Interviewer: A lysine on one of the target's loops offers a positive charge amid aromatic and polar neighbours. The target is a betaproteobacterial lipoprotein with a Yx(FWY)xxD motif, and the binder is an antibody Fv.

Target sequence: MKIHTYIAGIVLATGLAACASYGGPAPATVAQDALTGSNGMTLYVFDKDPADGSKSVCNGPCASNWPPLFANEMDRANGHFSILTRDDGKKQWAYRGKPLYYWVKDQKPGDRSGDGVNNVWHVAKP

Starting design: VH: QVQLVQSGAEVKKPGASVKVSCKASGYTFTDVFINWVRQAPGQGLEWMGEIIPQIGMTYYDEKFQGRVTMTRDTSISTAYMELSRLRSDDTAVYYCARIANWQDGGFDYWGQGTTVTVSS VL: DIQMTQSPSFLSASVGDRVTITCRASQSINTNLAWYQQKPEKAPKRLIYKASNLESGVPSRFSGSGSGTEFTLTISSLQPEDFATYYCQQSKGDTSTFGQGTKLEIK

Folding the sequences together gives this model.
Amino acid sequence: MKIHTYIAGIVLATGLAACASYGGPAPATVAQDALTGSNGMTLYVFDKDPADGSKSVCNGPCASNWPPLFANEMDRANGHFSILTRDDGKKQWAYRGKPLYYWVKDQKPGDRSGDGVNNVWHVAKP
Amino acid sequence: QVQLVQSGAEVKKPGASVKVSCKASGYTFTDVFINWVRQAPGQGLEWMGEIIPQIGMTYYDEKFQGRVTMTRDTSISTAYMELSRLRSDDTAVYYCARIANWQDGGFDYWGQGTTVTVSS
Amino acid sequence: DIQMTQSPSFLSASVGDRVTITCRASQSINTNLAWYQQKPEKAPKRLIYKASNLESGVPSRFSGSGSGTEFTLTISSLQPEDFATYYCQQSKGDTSTFGQGTKLEIK
């Protein structure tokens, strides 16, 4: 069948930044007093990041171990959530001015094995 | 392949300033933090401070606050430590060292050290 | 500030001996502790990171253990090249602290 079989996805990609007027759903929810991403995994903050949400200083090997909570081009700030541009041009969510990350060693939702690592990583609290 | 190469030995009089350089290679300079550590003759290691090369932010140990300035030039991948109002007890070897992976802690690579002698 | 206290300050031992160096933190540092070896006129070299993880290229006779406030570096069978001064280090928040060092002399 073929009424432009290319791609509801392509049409949605061109469905245009115009639909980003209110930022869509929040990028994180609260579970057991922690922020969690859409996959249910715990989110963390890094003490060395500037508190104003302007920058992430976790790049290269740091970001490989602590993957950013990425935002896409259509996302907009929403409540306490804001968006920063990383040095590589990718967008990252921040909460109350603190950039948000996952921890690669967490294996399932509810894991918090990143809390207190090097005493500079902490579970992101609402 | 990672290297931190420091400037050469310096002899200074009391009251002068010294600026030690630390040129980085083998990695992306702005991805990692640079720390400065000194060691007086026959003594232990003494942490002086840290600079975040990406944004220029610094943290100094309290005993050096007001006399130390840490800077960098990202275009040449070089960090600097300047210590002013030198005294004879500032005679030491000064090291730069880097911390790349905050999950591991500690400094994985060190410069070769710069001897600073303060004598009248 | 977190103080790090090493003991002993000096240690004399023979080739083949098992030696133990301890480091105590004034407050909990979880596992945020590194061990360094420094030979005369050389920069320190990291041996152990995160309290117990052996750095690549470091001989397996070196091991680290501990968490919280008390940490141990062990050399299971001392070799002539292990003559050096050893330091522990913590990094917590915006500061870092070294122990005062342990000079290991070979009899």

How do they meet?

Designer: The structures are modelled, and every effect on binding is predicted from them, not measured. Numbering is sequential along each chain, with H: and L: marking the binder's heavy and light chains and no prefix for the target. That lysine, K48, forms a salt bridge with H:E50 and a hydrogen bond with the L:G93 backbone. Each mutant is compared with the parent sequence, the best design so far.

Interviewer: What does H:W102Y do?

Designer: The tryptophan rests against F46, C62 and V120, and its backbone hydrogen-bonds to N118. The mutant underperforms badly in silico and is dropped. No reliable pose emerges, perhaps because tyrosine's hydroxyl is costly to bury in this nonpolar patch.

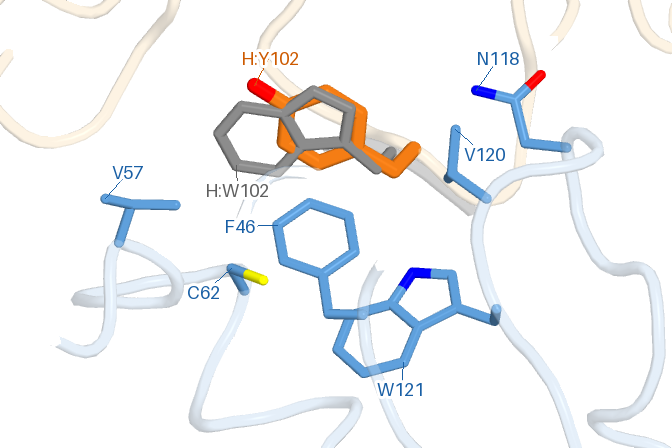
H:W102Y near F46, C62 and V120, with the old side chain gray, the new one orange and target residues blue. Each close-up shows one of several predicted models, with close polar atoms joined by dashes; a bond that most other predictions lack is treated as absent in the text.

Interviewer: And H:W102F with L:K92Q, where the lysine touches N119?

Designer: That pair outperforms in silico and becomes the parent sequence. H:F102 keeps F46 and C62 and adds a backbone hydrogen bond to W121, while L:Q92 reaches N118 as well as N119. A smaller nonpolar ring may fit better, though either mutation could be responsible.

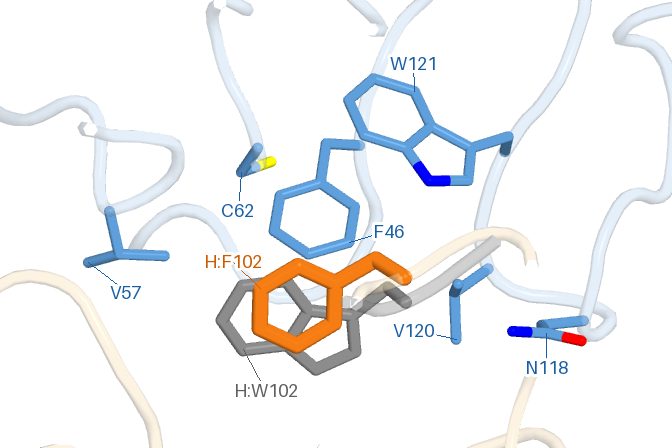
H:W102F beside F46, C62 and W121.

Interviewer: What about H:Q103G with the reversal L:Q92K?

Designer: H:Q103 lies against N65 and W103 and hydrogen-bonds to W66; L:Q92 touches N118 and N119. In silico, this underperforms by a wide margin. Glycine only grazes the target, and the lysine loses N118. Either loss may matter, and both glutamines stay.

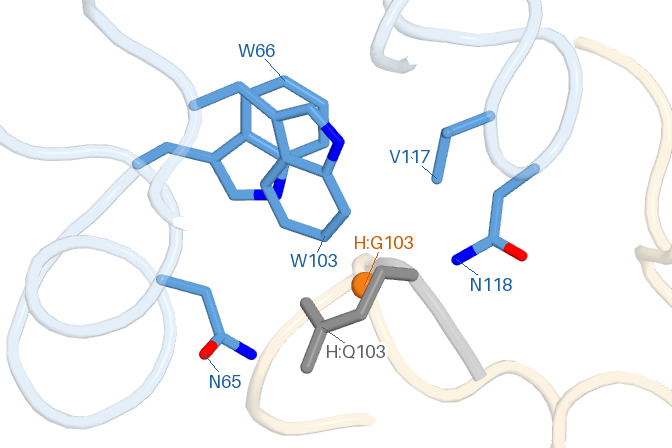
H:Q103G with N65, W66 and W103.

Interviewer: How does H:E50W with H:F102L fare?

Designer: The glutamate pairs with K48, and the phenylalanine sits on F46 and C62. The mutant greatly underperforms in silico, with no dependable placement on the target. Replacing a salt bridge with a bulky ring is a plausible cause, but leucine's share is unknown.

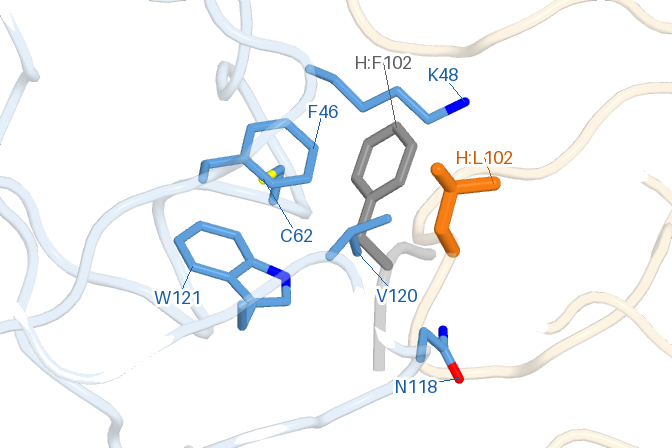
H:F102L laid onto the parent sequence's pose, near F46 and C62.

Interviewer: What happens with H:V32Y?

Designer: The valine has no steady contact with the target. Tyrosine outperforms it in silico and is carried forward. The new ring reaches P61, and aromatic faces often pack well on proline, which probably explains the gain. Next door, H:F33 picks up F46, although hydrogen bonds from H:F102 to N118 and H:Q103 to W66 disappear.

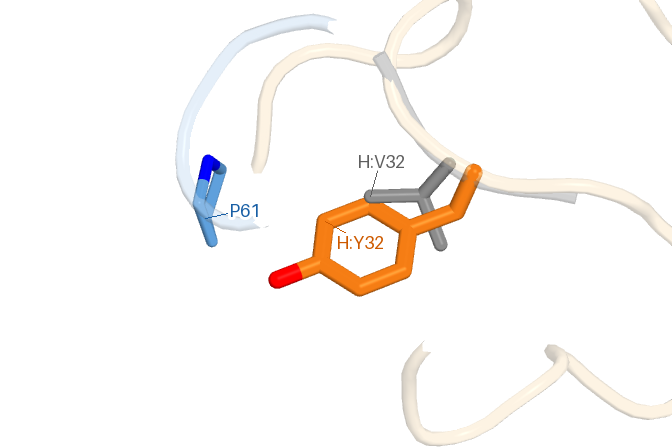
H:V32Y next to P61.

Interviewer: And H:I52E together with L:N32S?

Designer: H:I52 leans on V57, and L:N32 on N118. This mutant underperforms severely in silico and has no convincing pose. A charge against nonpolar V57 is likely unfavorable, though shortening L:N32 could contribute. Neither mutation is kept.

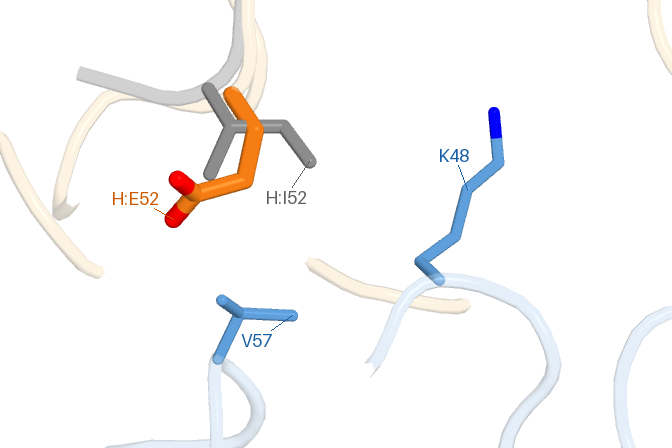
H:I52E overlaid on the parent sequence's pose, with K48 and V57.

Interviewer: What comes of H:Q54S?

Designer: The glutamine hydrogen-bonds to N59, D87 and the S56 backbone, and lies against V57. Serine underperforms in silico, so glutamine stays. It merely brushes K55 and V57, apparently too short to reach those polar partners.

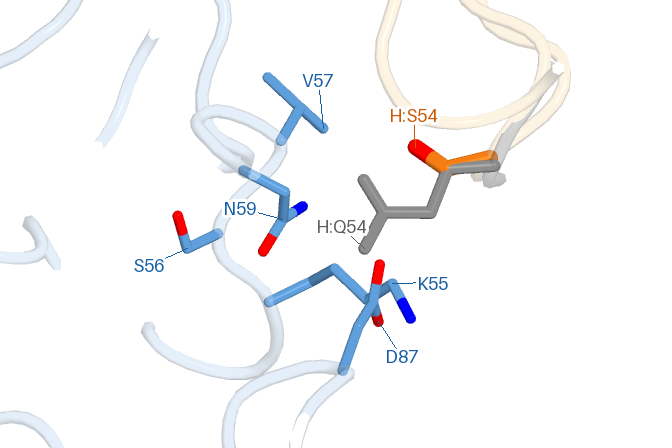
H:Q54S among S56, V57, N59 and D87.

Interviewer: Suppose H:Q103G comes with L:N32Y?

Designer: H:Q103 now contacts N65, W66 and W103, while L:N32 touches N118. The combination underperforms heavily in silico. The tyrosine packs along G116, V117 and N118 and hydrogen-bonds to their backbone, but glycine gives up the glutamine's contacts, and L:K50 ends up near the like-charged K105. Both mutants carrying H:Q103G fare poorly, which implicates it without isolating it.

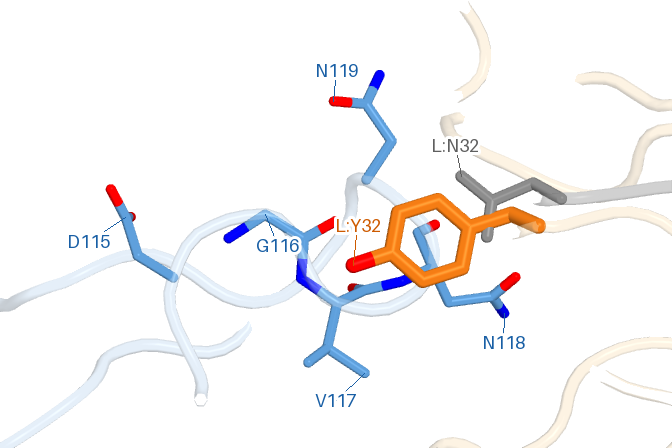
L:N32Y alongside G116, V117 and N118.

Interviewer: How about H:I55V with H:F102M?

Designer: The isoleucine touches P50, K55 and V57; the phenylalanine meets F46 and C62, with its backbone bonded to W121. The mutant outperforms in silico, and both mutations enter the parent sequence. Methionine keeps those contacts and also nestles against W121, perhaps because it can flex. Valine lets go of P50, which H:M57 takes up, and H:Q103 regains its hydrogen bond to W66.

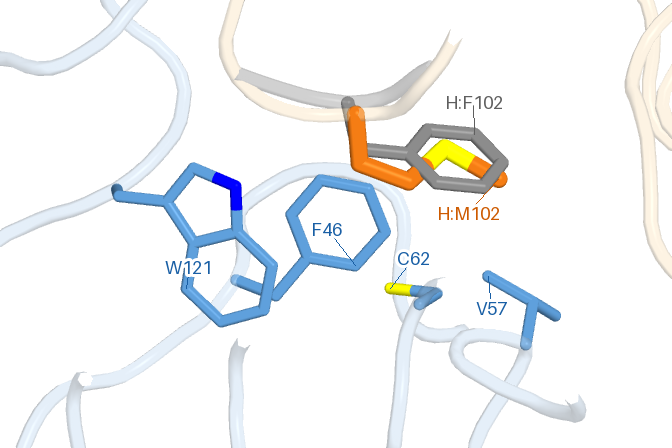
H:F102M amid F46, C62 and W121.

Interviewer: What does the reversal H:M102F show on its own?

Designer: It replaces the methionine lying against F46, C62 and W121, and it underperforms in silico. The packing on W121 goes, as does the hydrogen bond between H:Q103 and W66. This isolates a benefit from methionine, probably a closer fit, but leaves the value of H:I55V open.

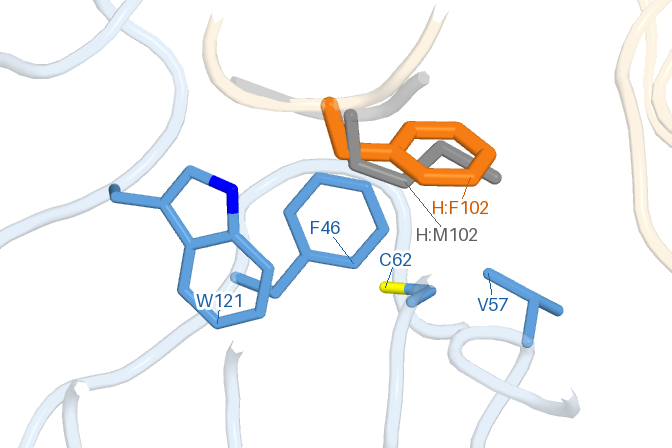
H:M102F with F46, C62 and W121.

Interviewer: And H:F33Y?

Designer: That phenylalanine sits among F46, K48 and V57. Adding a hydroxyl makes the mutant underperform drastically in silico, leaving no trustworthy pose. There may be neither room nor a hydrogen-bond partner for it, and phenylalanine remains.

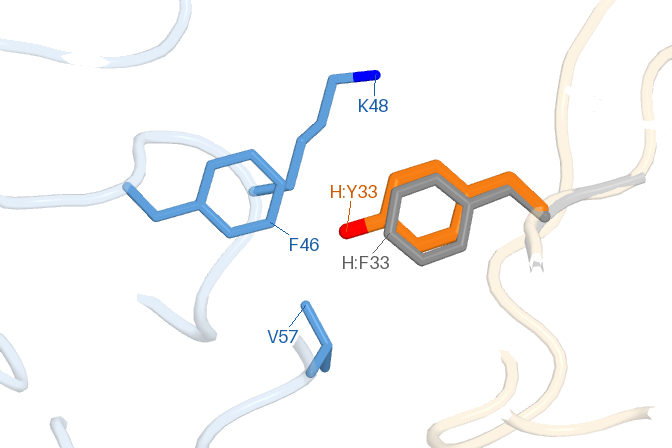
H:F33Y placed on the parent sequence's pose, near F46, K48 and V57.

Interviewer: What of H:Q54L plus L:G93L?

Designer: H:Q54 hydrogen-bonds to S56, N59 and D87, and the L:G93 backbone to K48 and N118. In silico, the pair underperforms by a long way. H:L54 touches V57 and D87 but loses the hydrogen bonds, while L:L93 keeps its own and adds packing on N118 and V120. H:M102 also loses W121. The added packing seemingly cannot repay these losses, though the mutations' effects cannot be separated.

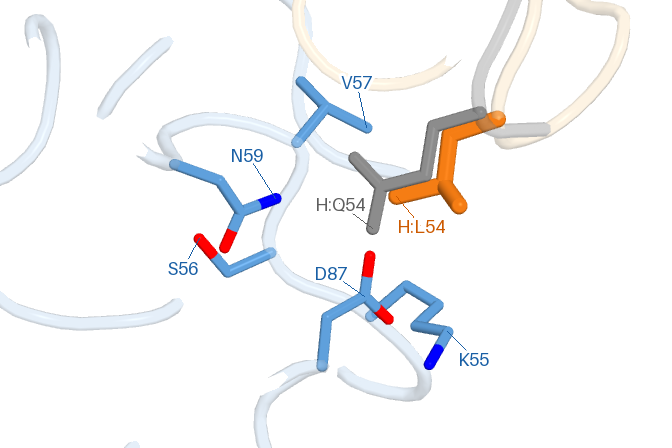
H:Q54L beside S56, V57, N59 and D87.

Interviewer: Where does H:M102Y land?

Designer: Against methionine, with its hold on F46, C62 and W121, tyrosine underperforms in silico. It retains F46 and the backbone hydrogen bond to W121 but no longer packs against C62 or W121. A rigid ring with a polar tip again seems ill suited here.

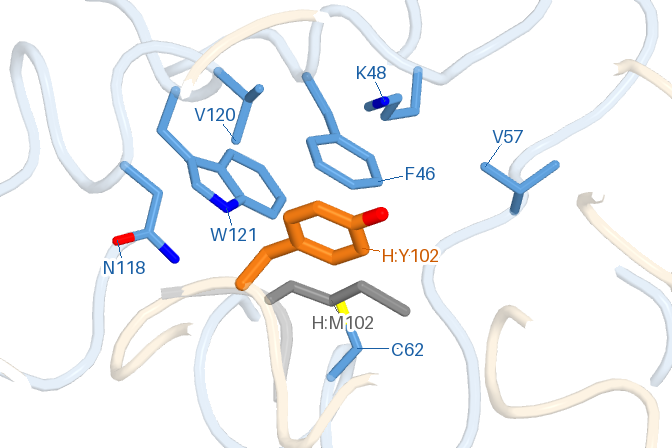
H:M102Y near F46, C62 and W121.

Interviewer: And H:Y32D with H:Y59F?

Designer: H:Y32 covers P61, and H:Y59 flanks K48. The mutant underperforms sharply in silico and cannot be placed with confidence. Trading the ring on P61 for a charge may be the cause, but the missing hydroxyl of H:Y59 could matter too.

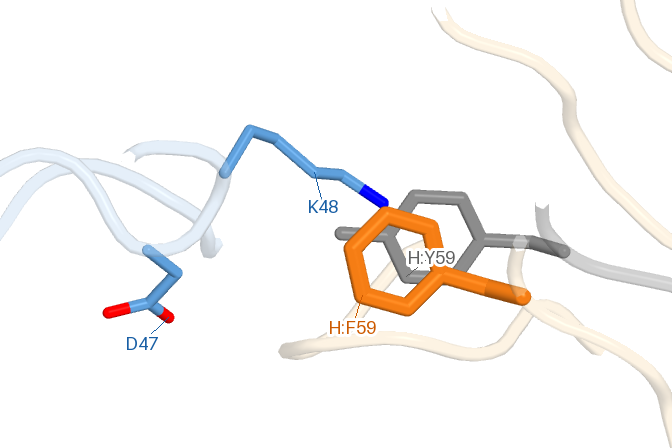
H:Y59F with D47 and K48.

Interviewer: Which design is best overall?

Designer: The one carrying H:V32Y, H:I55V, H:W102M and L:K92Q. It far outperforms the starting design in silico, and its interface is predicted with confidence.

Its sequence: VH: QVQLVQSGAEVKKPGASVKVSCKASGYTFTDYFINWVRQAPGQGLEWMGEIIPQVGMTYYDEKFQGRVTMTRDTSISTAYMELSRLRSDDTAVYYCARIANMQDGGFDYWGQGTTVTVSS VL: DIQMTQSPSFLSASVGDRVTITCRASQSINTNLAWYQQKPEKAPKRLIYKASNLESGVPSRFSGSGSGTEFTLTISSLQPEDFATYYCQQSQGDTSTFGQGTKLEIK

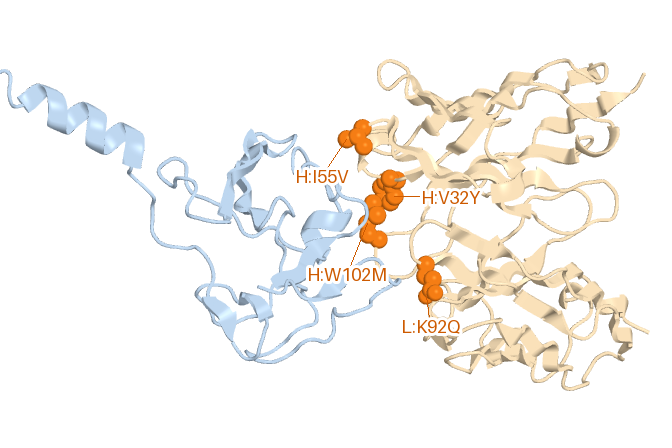
The whole final complex, with the target pale blue, the binder pale orange and side chains that differ from the start as orange spheres.

Interviewer: So what does this target want from a binder?

Designer: The predictions favor a nonpolar centre, with flexible methionine at H:102 against F46, C62 and W121, and phenylalanine at H:33. They also favor tyrosine at H:32 over P61, and glutamine at H:54, long and polar enough to reach S56, N59 and D87.

Paired mutations give less certain support for an acid at H:50 opposite K48, a nonpolar side chain at H:52 on V57, and glutamine at H:103 by W66. The best design meets N118 and N119 with L:N32, L:Q92 and L:G93.

For predicted binding, avoid tyrosine at H:33 or H:102 and a short side chain at H:54, and do not expect extra light-chain contacts to make up for lost heavy-chain ones.